# A nanobody against a PPM-type phosphatase domain

The starting design is a 126-residue nanobody that sits across the strands and an adjoining helix of a PPM-type phosphatase domain-containing protein from Gammaproteobacteria. All structures and outcomes described here are computed predictions, and none comes from an experiment.

Target: MRVEYAELSLIGDREDNQDRVAIAANDDAALLIVIDGMGGHADGSRAADAALQSLLDSYQKTPLPMFDPLGFLHLSLSRAHDDVARLGYGQNIDARPRATIAVCLVQDGAAYWAHVGDSRVYHIRRGKLEQRTRDHSHVELLLREGKIKEEEVANHPMRNFVECCLGGDPAIPEMTIGRRQVLESGDVLLLCSDGIWANLRDDDIAGFFKDDSQPLRAWLEALGRRAVQASAPFSDNATAAVLRWLG

Starting design: EVQLVESGGGLVQPGGSLRLSCAASGFTLSDYYMSWVRQAPGKGLEWIGRIYLGGAVFYNPSLKSLVTISRDNSKNTLYLQMNSLRAEDTATYYCARGPSGGISDSPGFIEGLDYWGQGTTVTVSS

The two are predicted to dock like this:
């Protein structure tokens, strides 16, 4: 398969980077992972590291191309939850390491993705948004119920409250697993943490990938700079993985 | 300015162990993905593994049981621990920086590595 890909992770205005990103690609498949670690005193980094290693271990054991991409996403996320949850055994529930995750698998001209929390997957075509994941967040619930409007989200007191995560509770969280998505040449898949999307409009994010006159990395770096600048001097860790399908 | 220097190679007996080092200068090691790659005499490049920013590792499945990649950020140094060495592990071993992107016509973890060390040679022989 032919793909172009890039990733970045910027610390922003934080002391530590608790985000993680990985792309594992070969002739048969590509896996994109973005993780936002949550917790104090390096617990977020521990959570994100454990989730990333768990996903990479599961992927490394899976024959490529995969027979069952959706089954892989379900089982690997369930295992990642268990691995993060074990970090918190014996700790107060509020102190337990937690993470959000977005995962995308590309093989055989199709994409499959899943997420837990408010890390996102964007499917972009010709610089326009085809679809994206809905956050497992309190403000997303309020929007769907009609209790707030879109323009109220950025300043909402609960804007950062995540409803679902890996770890914390031993019970498997609700995860959203998408259907098989057929890719067209030039399609872009963007995975990102809230440090990328929280202060940018979806249309602006999608617009960064409209043309291919520059390497994909250059557009991703521009998006990252815009996201950090939009939130300065209080910018979050800003992390993304991007893939362009070339045929 | 950017430089990678491998060391620790040499002659080792079958069944032996060896730790290779890669000293990085001109950049902060933990800001980049780093890889180990080897080339046996007369053969092509074989990717060994990659370490990600937070310390997660992903190995070539055929080598996973033989190798461990680690780093020491305070020394800006990458390591490759090799155990139970065999004659077929005789090769020049390189560390390399990257990637954060690329176009993959034959995707592996080798495409897009932008800076390579000079290599260190490991010979496994009785």
């Amino acid at each position: 398969m032919r793909v172009e890909y890039a990733e970045l992770s910027l610390i922003g205005d934080r002391e530590d980077n608790q985000d993680r990103v990985a792309i594992a690609a070969n002739d048969d498949a590509a896996l994109l992972i973005v993780i936002d670690g949550m917790g104090g005193h390096a617990d977020g980094s521990r959570a994100a590291d454990a989730a990333l290693q768990s996903l990479l271990d599961s992927y490394q054991k899976t024959p490529l191309p995969m027979f069952d991409p959706l089954g892989f996403l379900h089982l690997s996320l369930s295992r990642a939850h268990d691995d993060v949850a074990r970090l918190g055994y014996g700790q107060n529930i509020d102190a337990r390491p937690r993470a959000t995750i977005a995962v995308c698998l590309v093989q055989d001209g199709a994409a499959y993705w899943a997420h837990v929390g408010d890390s996102r997957v964007y499917h972009i075509r010709r610089g326009k948004l085809e679809q994206r994941t809905r956050d497992h967040s309190h403000v997303e619930l309020l929007l769907r119920e009609g209790k707030i409007k879109e323009e109220e989200v950025a300043n909402h007191p609960m804007r950062n409250f995540v409803e679902c995560c890996l770890g914390g509770d031993p019970a498997i969280p609700e995860m959203t697993i998408g259907r098989r998505q057929v890719l067209e040449s030039g399609d872009v898949l963007l995975l990102c943490s809230d440090g990328i999307w929280a202060n940018l409009r979806d249309d602006d994010i999608a617009g960064f990938f409209k043309d291919d006159s520059q390497p994909l990395r250059a557009w991703l770096e521009a998006l990252g700079r815009r996201a950090v600048q939009a939130s300065a001097p209080f910018s979050d860790n800003a992390t993304a993985a991007v893939l362009r399908w070339l045929g | 300015e950017v430089q990678l220097v491998e060391s620790g190679g040499g002659l080792v007996q079958p069944g032996g162990s060896l730790r290779l080092s890669c000293a990085a200068s001109g950049f902060t090691l933990s800001d980049y993905y780093m890889s180990w790659v080897r080339q046996a005499p007369g053969k092509g490049l074989e990717w060994i593994g990659r370490i990600y920013l937070g310390g997660a590792v992903f190995y070539n499945p055929s080598l996973k049981s033989l190798v461990t990649i680690s780093r020491d950020n305070s020394k800006n140094t990458l390591y490759l621990q090799m155990n139970s060495l065999r004659a077929e592990d005789t090769a020049t071993y390189y560390c390399a920086r990257g990637p954060s992107g690329g176009i993959s016509d034959s995707p592996g973890f080798i495409e897009g590595l932008d800076y390579w060390g000079q290599g260190t040679t490991v010979t496994v022989s009785s």

Residues are numbered sequentially along each chain, not by an antibody scheme. The binder's CDR3 loop pairs its backbone with the target's first strand at Val3 and Tyr5. CDR2 lies against target Ala22 and Ile23 and the helix spanning Leu52 to Gln60, while CDR1 reaches target Glu7. Each variant is made from, and compared with, the parent sequence, meaning the best design so far.

## CDR2 and the far end of CDR3

The first variant combines Y52I and V57L. Binder Tyr52 rests against target Ala22, Leu52 and Leu56 and hydrogen-bonds to the Ile23 backbone, while the backbone of binder Val57 bonds to target Gln53. Predicted affinity is much lower, and no reliable pose emerges. Isoleucine lacks both the ring and the hydroxyl of tyrosine, a plausible cause, although V57L may contribute.

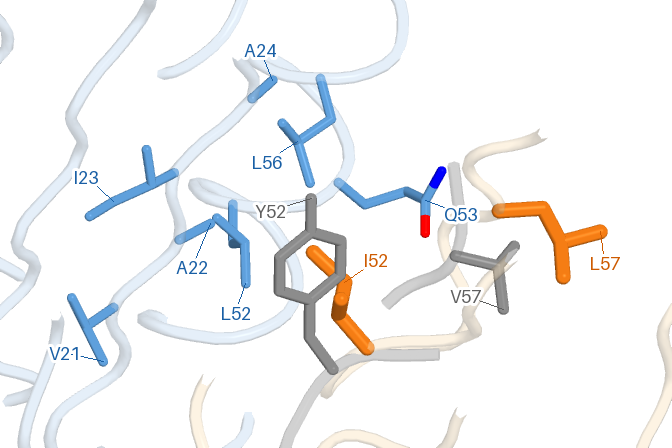
Y52I and V57L near target Ala22, Ile23, Gln53 and Leu56, with old side chains gray, new ones orange and target residues blue. Here and below, any dashes link polar atoms that lie close in one sampled model; some don't hold up in repeat predictions, and the text doesn't count them.

G54Q and F109I replace a glycine that grazes target Arg20 and Asp49 and a phenylalanine that lies on target Ala24. The pair lowers predicted affinity and leaves the binder's placement uncertain. Glutamine may crowd its site, or isoleucine may cover the alanine less well than a flat ring.

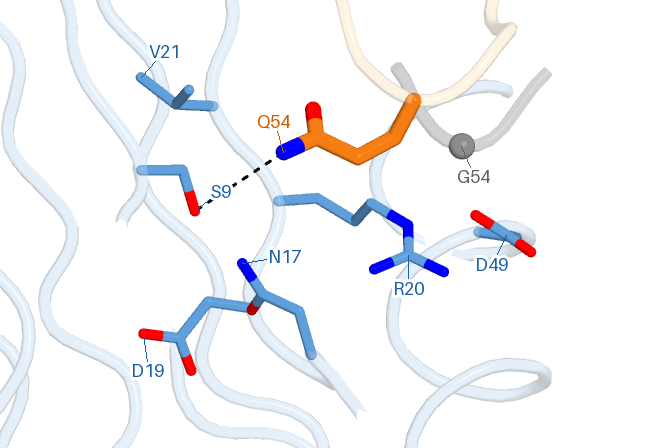
G54Q beside target Arg20 and Asp49.

P107G and F109Y change the same phenylalanine along with a proline that leans on target Ala25 and Asn26. Predicted affinity is higher, and both mutations enter the parent sequence. Gly107 makes no lasting contact, but Tyr109 meets target Ala25, hydrogen-bonds to that residue's backbone and uses its own backbone to bond to target Tyr5. Binder Ile103 also gains contact with target Arg2. A more flexible loop may help the polar ring settle, though the two effects cannot be separated.

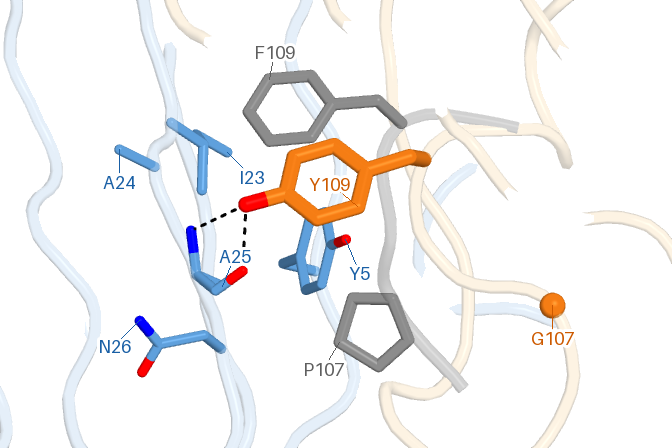
P107G and F109Y near target Tyr5, Ala25 and Asn26, with the old binder laid onto the new pose.

## The helix face and the first strand

In the next variant, F58N alters a ring lying against target Ala24, Tyr59 and Gln60, and S100Y alters a serine that hydrogen-bonds to target Glu7 and, through its backbone, to Glu7 and Arg217. Predicted affinity falls steeply. Both new residues only skim the target, and the backbone of binder Tyr59 loses its bond to target Gln60. Asparagine is probably too small and polar to cover the helix face, and tyrosine may fit poorly at position 100.

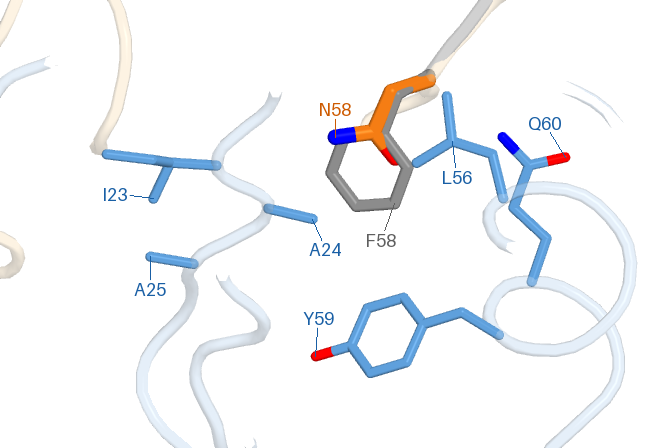
F58N facing target Ala24, Leu56, Tyr59 and Gln60.

S100P changes that serine again, now with S104T, at a position that touches target Val3 and hydrogen-bonds to its backbone. This variant has higher predicted affinity and becomes the parent sequence. Pro100 forms a backbone-to-backbone bond with target Glu7 and rests on Glu7 and Arg217. Thr104 keeps the bonds to target Val3, adds one to the Met1 backbone and reaches Ala25 and Asn26. Proline may stiffen the loop, while threonine adds a methyl group without giving up the hydroxyl. Together they apparently outweigh a few contacts lost elsewhere.

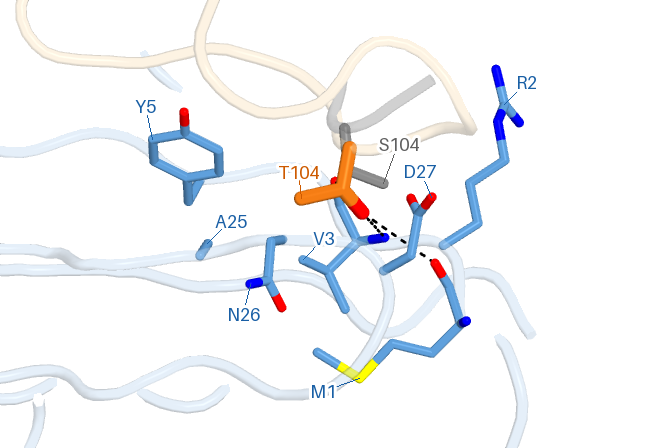
S104T among target Met1, Val3, Ala25 and Asn26.

G54S and I103Y follow, changing the glycine near target Arg20 and Asp49 and an isoleucine that lies across target Arg2 and Glu4. Predicted affinity is much higher, and both are carried forward. Tyr103 hydrogen-bonds to target Glu4 and presses against Glu4 and Leu246, whereas Ser54 only brushes target Arg20 and Leu52. Elsewhere, binder Tyr33 gains a bond to the target Ile23 backbone, and binder Phe58 regains target Leu56. The contacts suggest that tyrosine suits this mixed polar and nonpolar patch, but neither mutation is tested alone.

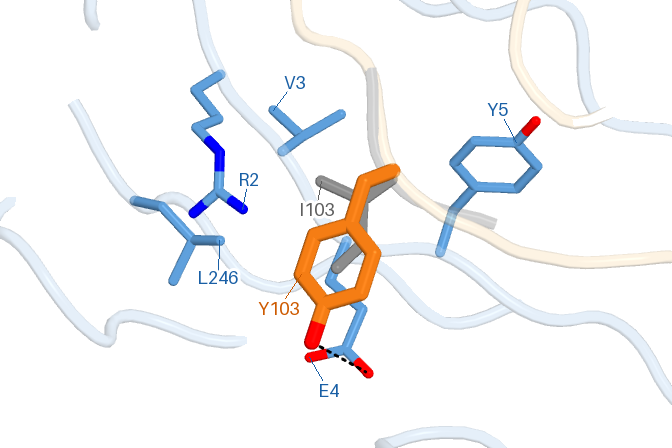
I103Y beside target Arg2, Glu4 and Leu246.

## The CDR3 backbone and the surrounding rings

S54G and G101L affect two light contacts, those of Ser54 with target Arg20 and Leu52 and of Gly101 with target Tyr5 and Ala6. The result is a much lower predicted affinity, with no dependable pose. Because earlier designs dock with Gly54, suspicion falls on Leu101, which may lack room beside the strand.

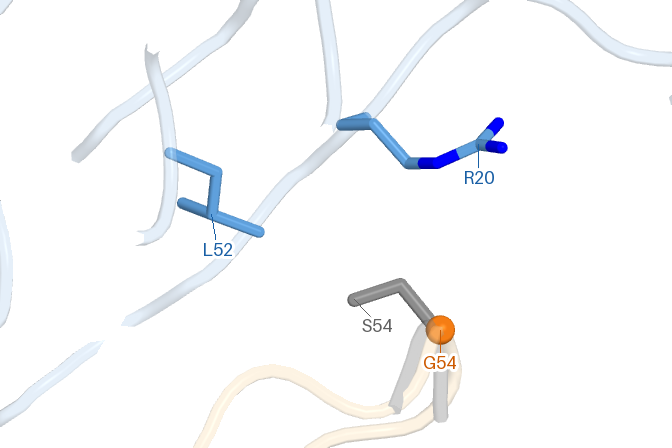
S54G near target Arg20 and Leu52, with the variant laid onto the parent's pose.

Y33R and Y109H exchange two tyrosines. Tyr33 lies on target Glu7 and hydrogen-bonds to it and to the Ile23 backbone, while Tyr109 now covers target Ala24 to Asn26 and bonds to Asn26. Predicted affinity drops sharply, and the binder cannot be placed with confidence. Arginine could in principle pair with glutamate, so the shape and hydrogen bonding of these rings may matter more than charge.

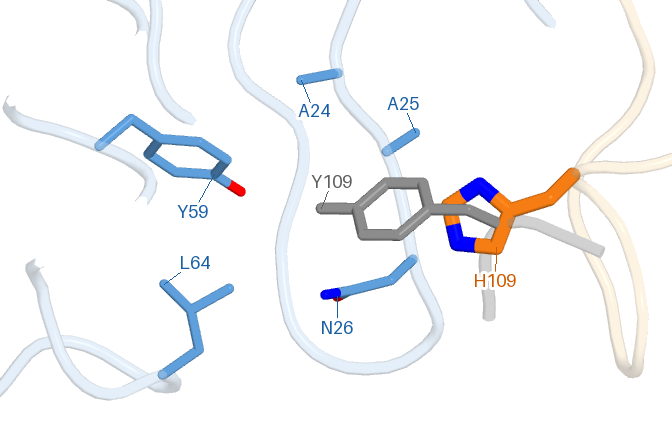
Y109H next to target Ala24, Ala25 and Asn26.

G102L and Y103L put leucines where Gly102 pairs backbones with target Tyr5 and where Tyr103 engages target Glu4 and Leu246. Predicted affinity is far lower, and the pose is unresolved. A side chain at 102 may obstruct strand pairing, and a leucine side chain at 103 cannot hydrogen-bond to the glutamate.

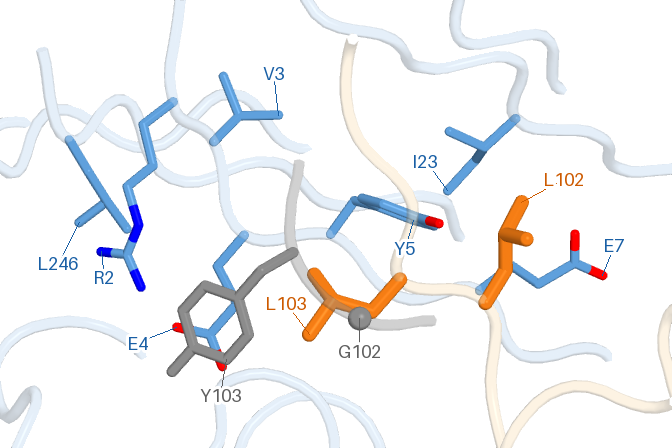
G102L and Y103L near target Glu4, Tyr5 and Leu246, superimposed on the parent's pose.

## Around target Ile23 and Glu4

Y52V comes with T104M. In the parent sequence, Tyr52 contacts target Ala22, Ile23 and Leu56 and bonds to the Ile23 backbone, while Thr104 bonds to the backbones of target Met1 and Val3. The variant is much lower in predicted affinity. Val52 has no persistent contact, and binder Tyr33 and Arg50 lose their bonds to target Ile23, although Arg50 gains one to target Tyr5. Met104 keeps the backbone pairing and reaches target Asp27 but lacks the hydroxyl's bonds. Losses at either site could account for the decline.

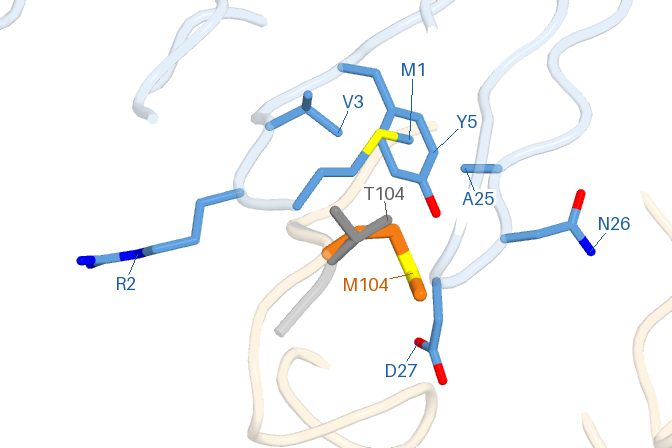
T104M among target Met1, Val3, Asn26 and Asp27.

Y33V and Y52A replace both tyrosines that bond to the target Ile23 backbone. Predicted affinity is again much lower, and no clear docking arrangement is found. These short side chains presumably leave a gap, and neither can supply the hydrogen bonds.

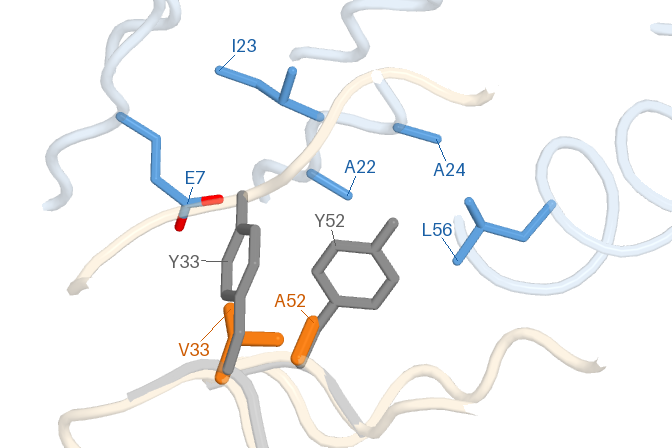
Y33V and Y52A near target Glu7, Ile23 and Leu56, overlaid on the parent's pose.

Y103E and T104S change the tyrosine on target Glu4 and Leu246 and the threonine bonded to target Met1 and Val3. A large fall in predicted affinity follows. Glu103 places its negative charge near target Glu4, probably causing repulsion, and misses Leu246. Ser104 retains the backbone pairing but loses threonine's side-chain bonds and its packing against target Val3.

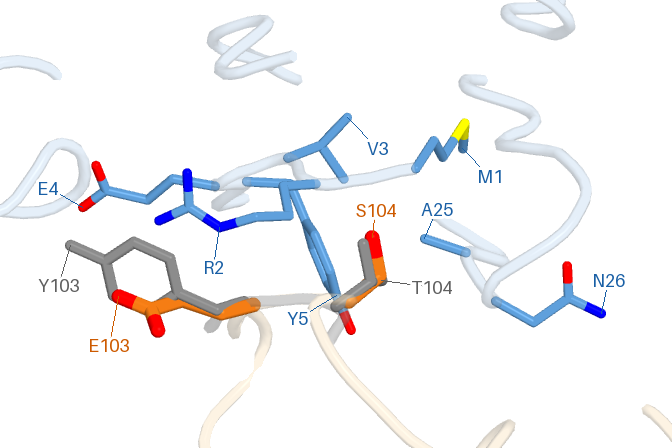
Y103E and T104S along target Met1, Val3 and Glu4.

Y52P and F58Y alter the two CDR2 rings that share target Leu56, with Phe58 also covering target Ala24, Tyr59 and Gln60. Predicted affinity is far below that of the parent sequence, and no pose is trustworthy. Proline removes a ring and may distort the loop, so this says little about whether position 58 tolerates a hydroxyl.

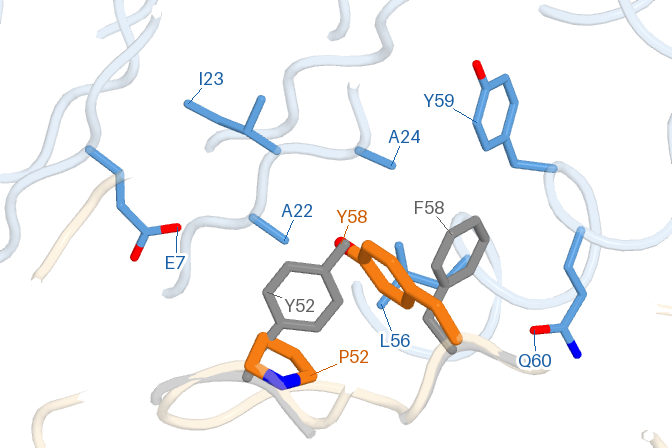
Y52P and F58Y near target Ile23, Leu56 and Gln60, placed on the parent's pose.

## Around target Glu7

Y33L and P100Y replace two residues that both touch and hydrogen-bond to target Glu7. Together they make predicted affinity much lower. Leu33 hardly reaches the glutamate, while Tyr100 keeps the backbone pairing and engages target Arg217. CDR2 also loses contacts with target Ile23, Gln53 and Leu56, suggesting that the disturbance spreads across the interface.

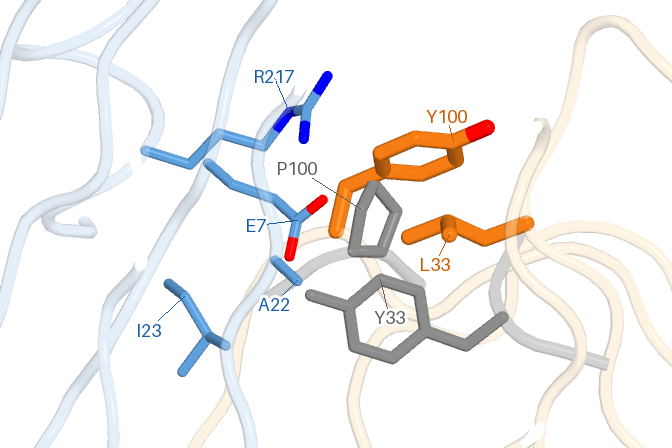
Y33L and P100Y beside target Glu7, Ile23 and Arg217.

Y33L is also paired with Y103E, changing the tyrosines that bond to target Glu7 and Glu4, respectively. Predicted affinity is much lower. The pose shifts, both new residues make only glancing contact, and binder Pro100 and Tyr109 lose their bonds to target Glu7 and Asn26. The two rings probably help hold the binder in register along the strand.

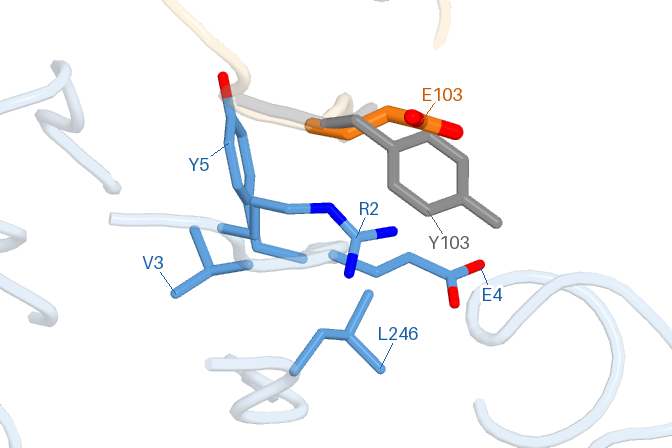
Y103E near target Val3, Glu4 and Tyr5.

## The whole interface

The best design carries G54S, S100P, I103Y, S104T, P107G and F109Y. Its predicted affinity is much higher than that of the starting design, and its interface is modelled with confidence.

Final design: EVQLVESGGGLVQPGGSLRLSCAASGFTLSDYYMSWVRQAPGKGLEWIGRIYLSGAVFYNPSLKSLVTISRDNSKNTLYLQMNSLRAEDTATYYCARGPPGGYTDSGGYIEGLDYWGQGTTVTVSS

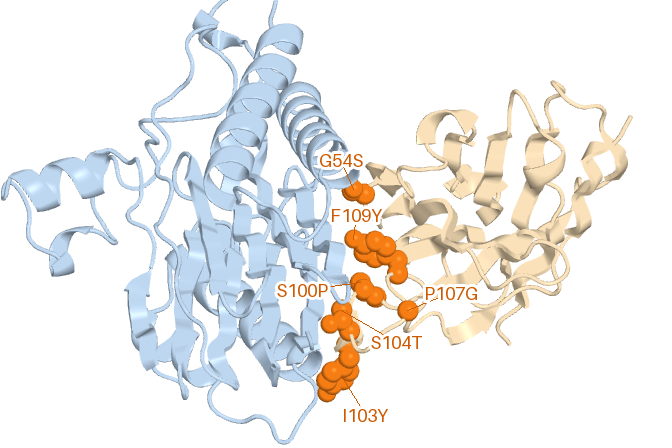
The final complex, with the target pale blue, the binder pale orange and side chains that differ from the start as orange spheres.

The predictions favor a CDR3 that pairs its backbone with the target's first strand through Pro100, Gly102 and Thr104, with glycine kept at 101. They favor a small hydroxyl-bearing side chain at 104, preferably threonine, and tyrosines at 103 and 109, which combine packing with hydrogen bonds to target Glu4 and Asn26. Binder Tyr33 and Tyr52 anchor the target Ile23 backbone, and binder Phe58 provides a broad nonpolar face for the helix.

The predictions disfavor replacing these rings with nonaromatic side chains, adding bulk at 101 or 102, and placing a negative charge at 103 beside target Glu4. Because every variant changes two residues, each single-position preference remains an inference.